# Nanobody contacts on a cysteine-rich CPCC domain protein from Actinomycetes

## Sequences and target site

Target, a cysteine-rich CPCC domain-containing protein from Actinomycetes, possibly shown as one domain only: MSIYPCPCCGRLVHESPPGSYRICPVCGWEDDLVQLRWPGIRGANRCSLIEAQWLYRESGVADPKFIPKVRFPNESWPLEVGFRVIIPDFDDFEPDGLMEMEWPEDGTRLYWWRPSFWRRSRGGVDSEA

Binder, the starting nanobody, numbered sequentially along the chain: QVQLVESGGGLVQAGDSLRLSCAASGRTFNIAAMAWFRQAPGKEREFVAAIELRGGSTYYADSVRGRFTISKDNAKNTVNLRMNSLKSEDTAIYYCAALSIDRGGSRYKFKFKLYWGQGTQVTVSS

Both the structures and the outcomes in this report were computed: designs were ranked by predicted interface scores, not by measured affinities.

The modelled site on the target centred on Trp54, which shares a helical stretch with Ile50, Glu51, Leu55, Arg57 and Glu58. To one side lay a loop running from Val81 to Phe90, with Phe83, Arg84, Ile87, Pro88 and Asp89 exposed to the binder. To the other lay Arg42, Arg46, Cys47, Asp63 and Pro64. The site therefore mixed hydrophobic surface with several charges.

In the starting nanobody, CDR3 covered much of this surface. Its Leu99, Ile101, Phe110 and Phe112 all met target Trp54, while binder Arg103 formed a salt bridge with target Glu58. CDR2 supplied Glu52, paired with target Arg57, and Tyr59, which reached Arg57, Phe83 and Arg84. Framework residues Phe37, Arg45 and Phe47 lined the Ile87 and Phe90 side. Each design below was compared with the baseline, meaning the best design up to that point.

## CDR1 and CDR3 over Trp54

The first design combined A33T with F110G. Binder Ala33, in CDR1, only grazed target Trp54, whereas Phe110, in CDR3, lay against Glu51 and Trp54. The pair was predicted to be strongly deleterious, and the baseline was kept. The model gave no trustworthy placement for either new residue. Glycine has no side chain with which to cover Trp54, which may explain much of the loss, although the two mutations were not separated.

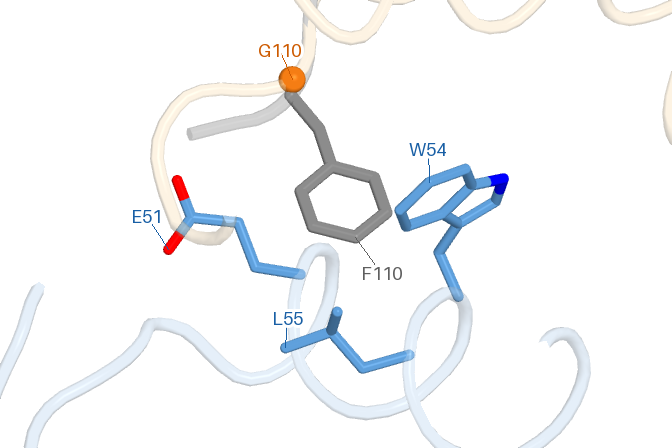
Close-up of F110G near target Glu51, Trp54 and Leu55, with the old side chain in gray, the new one in orange and the target's residues in blue. Only one of the repeated predictions is pictured each time, with dashes for its possible hydrogen bonds; the text follows the consensus of the predictions, so the two can differ.

## The CDR2 rim and the tip of CDR3

The next design carried G55N + S57V + K109R. Binder Gly55 and Ser57, in CDR2, had no lasting contact with the target, and Lys109, in CDR3, made only slight contact with Glu51. This design ranked better and became the new baseline. The modelled contacts did not show why: Asn55 and Val57 still touched nothing steadily, Arg109 came close to the like-charged target Arg42, and binder Arg107 and Tyr108 lost their packing on Pro64 and Cys47 respectively. The credit could not be divided among the three mutations.

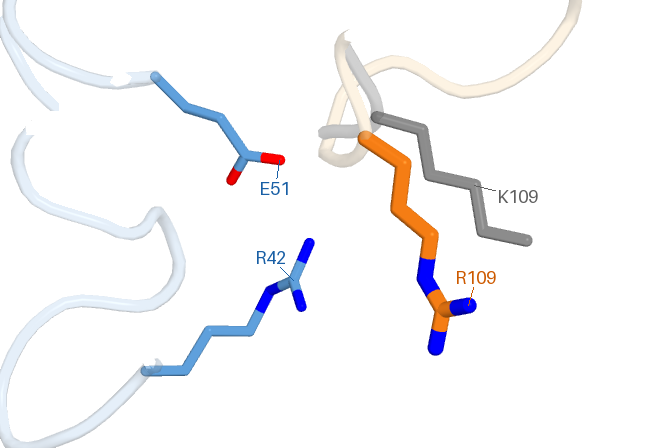
Close-up of K109R near target Arg42 and Glu51.

Y59L was then tested alone. Binder Tyr59 hydrogen-bonded to target Arg57 and packed against Phe83, Arg84 and Val85. The mutation was predicted to destabilize the complex by a large margin, so the baseline stood. Leu59 kept only the packing on Arg84, even though Arg107 and Tyr108 regained their contacts with Pro64 and Cys47. A purely hydrophobic side chain that cannot hydrogen-bond is probably a poor neighbour for Arg57 and Arg84.

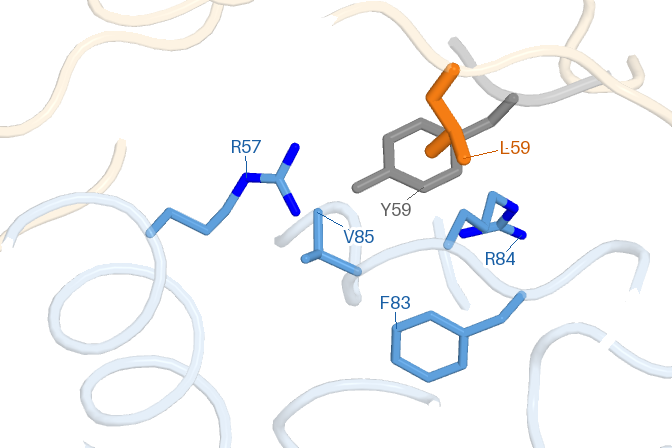
Close-up of Y59L near target Arg57, Phe83, Arg84 and Val85.

## The hydrophobic stretch of CDR3

F110K + L114F changed two CDR3 positions. Binder Phe110 packed on target Glu51 and Trp54 and hydrogen-bonded to Glu51 through its backbone; Leu114 packed on Ile87 and Asp89. Binding was predicted to be severely impaired, and the baseline did not change. Neither replacement had a reliable modelled position. Lysine puts a charge where an aromatic ring had covered Trp54, a likely though unisolated source of the loss.

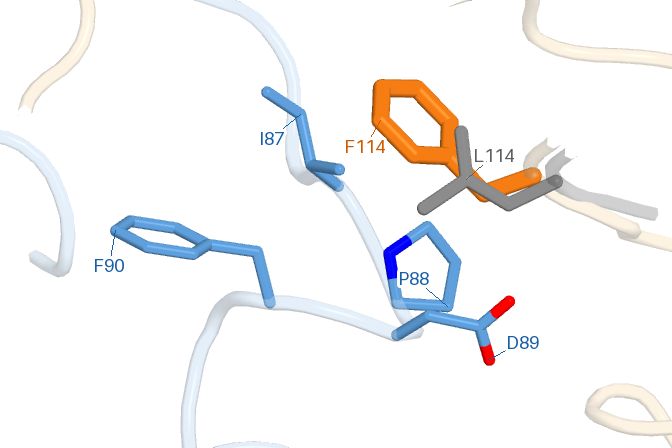
Close-up of L114F near target Ile87, Pro88, Asp89 and Phe90.

The following design joined R107I, F110M and F112M. Arg107 had no steady partner in the current baseline, Phe110 had the contacts just described, and Phe112 packed on target Ile50, Glu51, Trp54 and Pro88. The combination ranked worse and was set aside. Ile107 gained packing on Pro64, and Met110 kept Glu51 and Trp54 while adding Leu55, but Met112 retained only Ile50 and Trp54. Losing the aromatic ring at position 112 may have mattered, though the design could not isolate it.

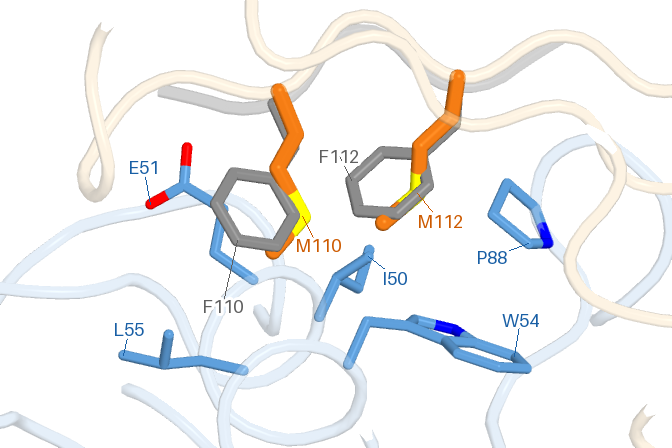
Close-up of F112M and F110M near target Ile50, Glu51, Trp54, Leu55 and Pro88.

L99R and I101F came next, at two CDR3 positions facing target Trp54; Leu99 also packed on Pro88. The predicted loss was large, and the baseline stayed in place. Neither new side chain could be placed with confidence. A charged arginine is an unlikely substitute for leucine between tryptophan and proline, but the share due to I101F remained unknown.

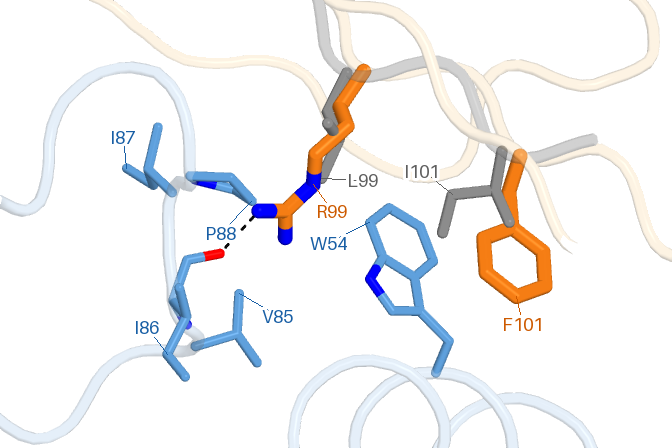
Close-up of L99R and I101F near target Trp54, Val85, Ile86, Ile87 and Pro88.

I101E + Y108T paired the Trp54-facing Ile101 with Tyr108, which packed on target Arg46 and Pro64, hydrogen-bonded to Arg46, and used its backbone to hydrogen-bond to Arg42. This design, too, was predicted to be highly deleterious and was not carried forward. The modelled interface was too uncertain to assign new contacts. Glu101 would bring negative charge towards a helix that already displays Glu51 and Glu58, one plausible reason for the result.

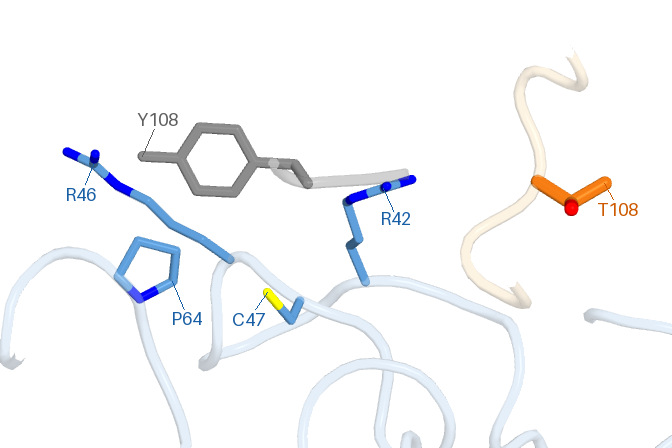
Close-up of Y108T, laid onto the earlier design's pose, near target Arg42, Arg46, Cys47 and Pro64.

## From CDR1 across to the Arg46 side

A32G + Y59R + Y108L touched three regions at once. Binder Ala32 packed on target Trp54, Tyr59 engaged Arg57, Phe83, Arg84 and Val85, and Tyr108 held its place beside Arg42, Arg46 and Pro64. The design ranked far worse, leaving the baseline as before. Gly32 scarcely met Trp54. The side chain of Arg59 hydrogen-bonded to the backbone of Phe83 and packed on Arg84, while Leu108 packed on Cys47, Leu55 and Pro64. Adding a positive charge at position 59, near two target arginines, may have contributed.

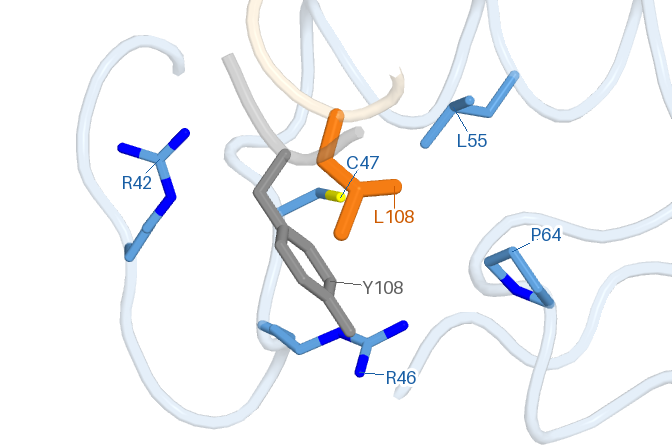
Close-up of Y108L near target Arg42, Arg46, Cys47, Leu55 and Pro64.

F110M was now made by itself, replacing the phenylalanine that packed on target Glu51 and Trp54 and hydrogen-bonded to Glu51 through its backbone. It was predicted to be beneficial and became the new baseline. Met110 preserved all of those contacts and added Leu55, although Tyr108 lost its hydrogen bond to Arg46. The flexible, hydrophobic methionine probably suits this surface. The result also suggests that the earlier triple design suffered from R107I, F112M or the combination rather than from F110M itself.

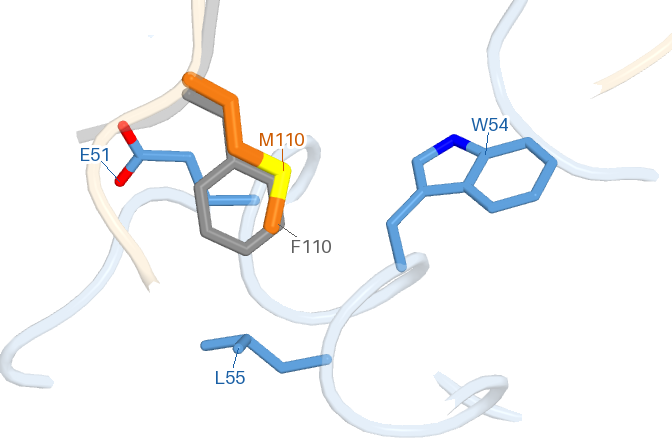
Close-up of F110M near target Glu51, Trp54 and Leu55.

L99D + Y108F returned to two CDR3 positions. Leu99 packed on target Trp54 and Pro88, while Tyr108 in this baseline made only light contact with Arg46, Cys47 and Glu51. A large predicted loss followed, and Met110 remained in the baseline without these additions. Neither mutated residue had a dependable pose. Aspartate is charged and smaller than leucine, so it was probably ill suited to the hydrophobic contact with Trp54 and Pro88.

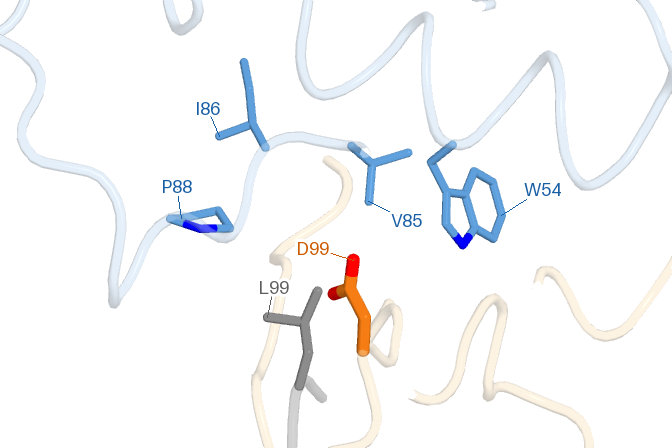
Close-up of L99D near target Trp54, Val85, Ile86 and Pro88.

## The CDR2 edge facing Arg57 and Phe83

Y59F was combined with R109T. Tyr59 still hydrogen-bonded to target Arg57 and packed on Phe83, Arg84 and Val85; Arg109 formed a salt bridge with Glu51 while lying against the like-charged Arg42. The pair was predicted to destabilize the complex strongly and was discarded. Phe59 kept Phe83 and Arg84 but not the hydrogen bond, Thr109 had no steady contact, and Met110 lost its backbone hydrogen bond to Glu51. As with Leu59, a side chain unable to hydrogen-bond beside the arginines may have been unfavourable.

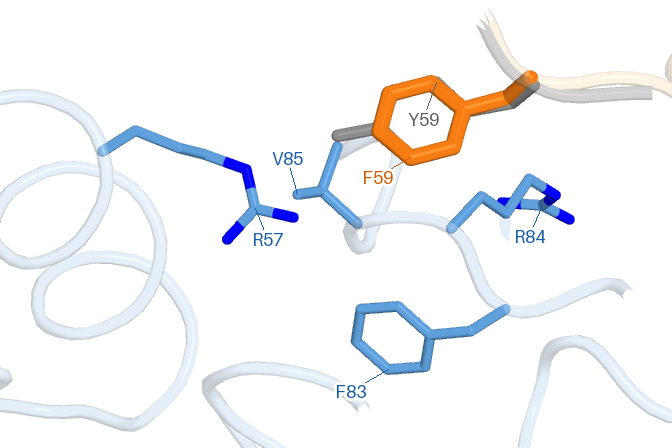
Close-up of Y59F near target Arg57, Phe83, Arg84 and Val85.

N55G + F112N followed. Asn55 brushed target Arg57, and Phe112 packed on Ile50, Glu51, Trp54 and Pro88. The outcome was a large predicted loss, with no change to the baseline. The model left both replacements without a credible position. Polar asparagine is smaller than phenylalanine and probably could not replace its hydrophobic cover; position 55 had already been glycine in the starting design.

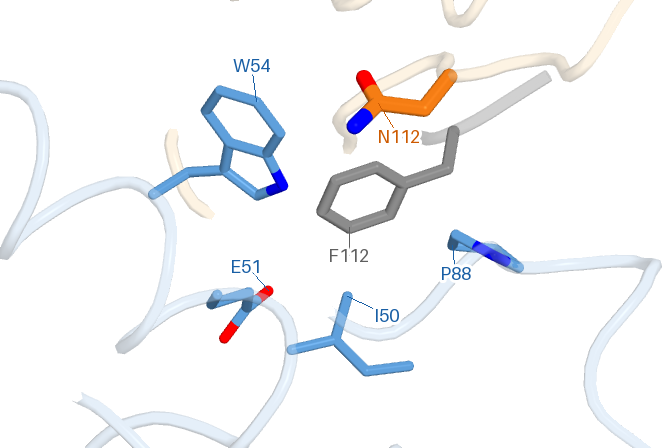
Close-up of F112N, laid onto the earlier design's pose, near target Ile50, Glu51, Trp54 and Pro88.

A33L + Y59S enlarged a CDR1 residue that only skimmed target Trp54 and shortened the CDR2 tyrosine that contacted Arg57, Phe83, Arg84 and Val85. The design was predicted to improve binding and became the baseline. Leu33 now packed on Trp54, a likely benefit of its larger hydrophobic side chain. Ser59 made only faint contact with Phe83 and Arg84, while Arg107 regained Pro64 and Tyr108 regained its hydrogen bonds to Arg42 and Arg46. How much each mutation contributed was not resolved.

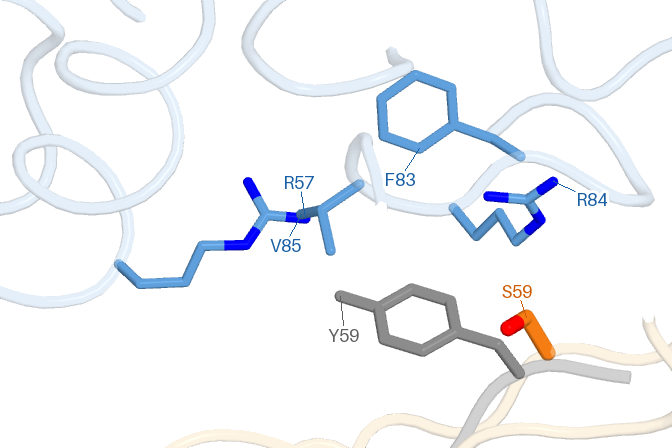
Close-up of Y59S near target Arg57, Phe83, Arg84 and Val85.

## Charged and polar contacts around the site

S59Q + I101R + K113G altered the lightly engaged Ser59, the Trp54-packing Ile101, and Lys113, which made slight contact with target Asp89. The design ranked worse, and the baseline held. Gln59 packed on Arg84, and Arg101 kept Trp54 while gaining a salt bridge with Glu58; Gly113 touched nothing steadily. The added contacts did not explain the loss, which no single mutation could be assigned.

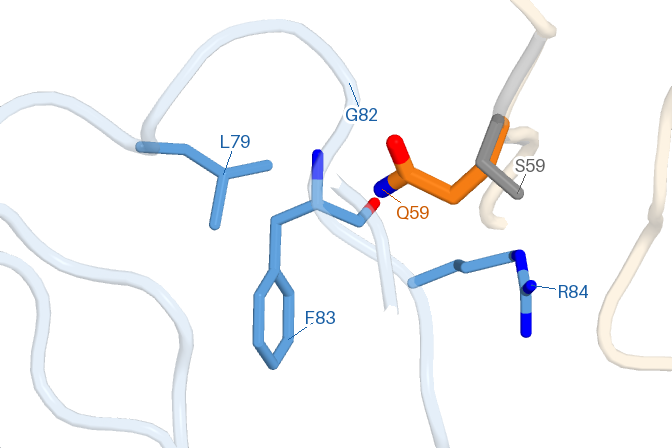
Close-up of S59Q near target Leu79, Gly82, Phe83 and Arg84.

E52Q + Y108N + M110H changed three engaged residues. Glu52 packed on target Trp54 and paired with Arg57; Tyr108 contacted Arg42, Arg46, Cys47, Asp63 and Pro64; Met110 covered Glu51, Trp54 and Leu55. Binding was predicted to be impaired, and the mutations were dropped. Gln52 kept only Trp54, Asn108 barely reached Arg42 and Glu51, and His110 retained Glu51 alone. Ser59 gained a side-chain hydrogen bond to the backbone of Phe83, but Arg107 lost Pro64. Neutral glutamine cannot replace the salt bridge to Arg57, one probable cost among several.

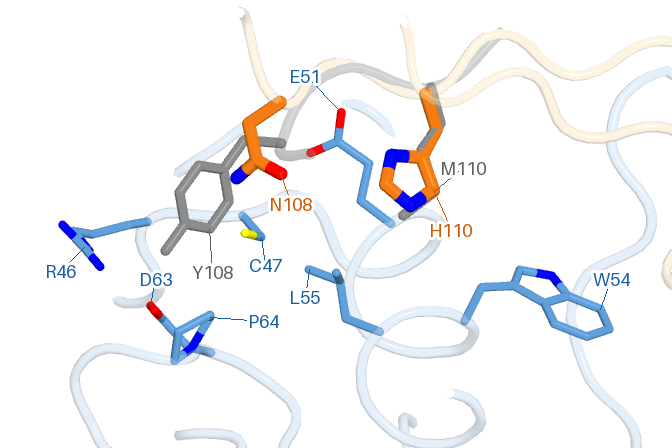
Close-up of Y108N and M110H near target Arg46, Cys47, Glu51, Trp54, Leu55, Asp63 and Pro64.

R107S + R109T trimmed two arginines: Arg107 packed on target Pro64, and Arg109 lightly touched Arg42 and Glu51. The pair was predicted to be essentially neutral, and the existing baseline was retained. Ser107 lost Pro64, Thr109 kept a slight contact with Glu51, and Tyr108 lost its hydrogen bond to Arg46. These contacts were apparently dispensable in this context.

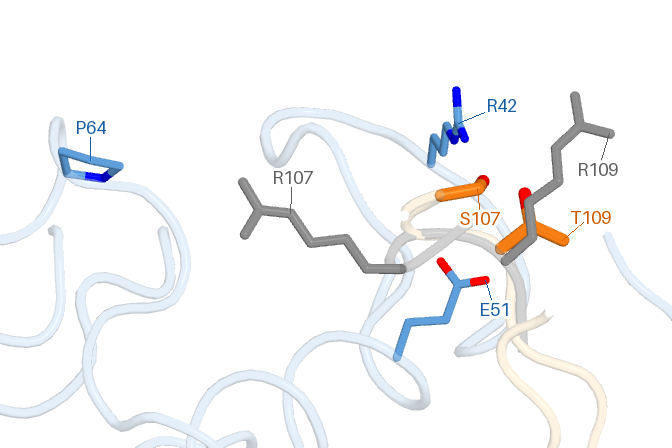
Close-up of R107S and R109T near target Arg42, Glu51 and Pro64.

R103I + L114F replaced the partner of target Glu58 and the leucine packed on Ile87 and Asp89. This design was predicted to be deleterious, and the baseline was unchanged. Ile103 still packed on Glu58 but, being uncharged, could not keep the salt bridge, a plausible reason for the loss. Phe114 kept only Ile87; Met110 also lost its backbone hydrogen bond to Glu51, and binder Trp116 lost its packing on Phe90.

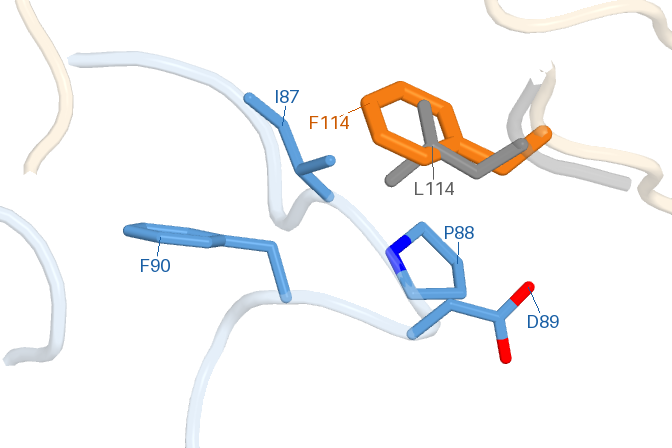
Close-up of L114F near target Ile87, Pro88, Asp89 and Phe90.

## The resulting interface

The best design carried A33L + G55N + S57V + Y59S + K109R + F110M and was predicted to be far better than the starting nanobody, with a confidently modelled interface: QVQLVESGGGLVQAGDSLRLSCAASGRTFNIALMAWFRQAPGKEREFVAAIELRNGVTSYADSVRGRFTISKDNAKNTVNLRMNSLKSEDTAIYYCAALSIDRGGSRYRMKFKLYWGQGTQVTVSS

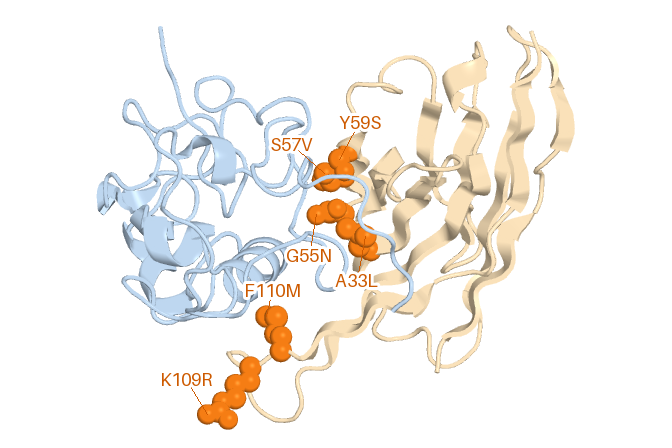
The whole final complex, with the target in pale blue, the binder in pale orange, and the side chains that differ from the start shown as orange spheres.

## What this target wants from a binder

The predictions favor hydrophobic cover over target Trp54. Binder positions 99, 101 and 112 are best kept as leucine, isoleucine and phenylalanine; every replacement tried there ranked worse, though always in company. Position 110 favors methionine, supported by a test of F110M alone, while glycine, lysine and histidine appeared only in losing combinations. Leucine at position 33 is promising, but its benefit was not separated from that of Y59S.

Around this core, the predictions favor keeping Glu52 opposite target Arg57 and Arg103 opposite Glu58, although neither was tested alone. Tyr108 is also worth keeping: all its replacements came in losing combinations, yet its hydrogen bond to Arg46 could disappear without a predicted penalty. Leu114 likewise has no supported substitute.

Position 59 calls for caution. Leucine alone was strongly unfavourable, and phenylalanine and arginine failed in combinations, whereas serine was accepted alongside A33L. The tyrosine's contacts are therefore not strictly required. Positions 107 and 109 seem more tolerant, since serine and threonine together were neutral in the final background. The benefit of Asn55, Val57 and Arg109 belongs to the group, not to any one of them. Above all, the predictions advise against placing charged or small polar side chains where the binder covers Trp54 and Pro88.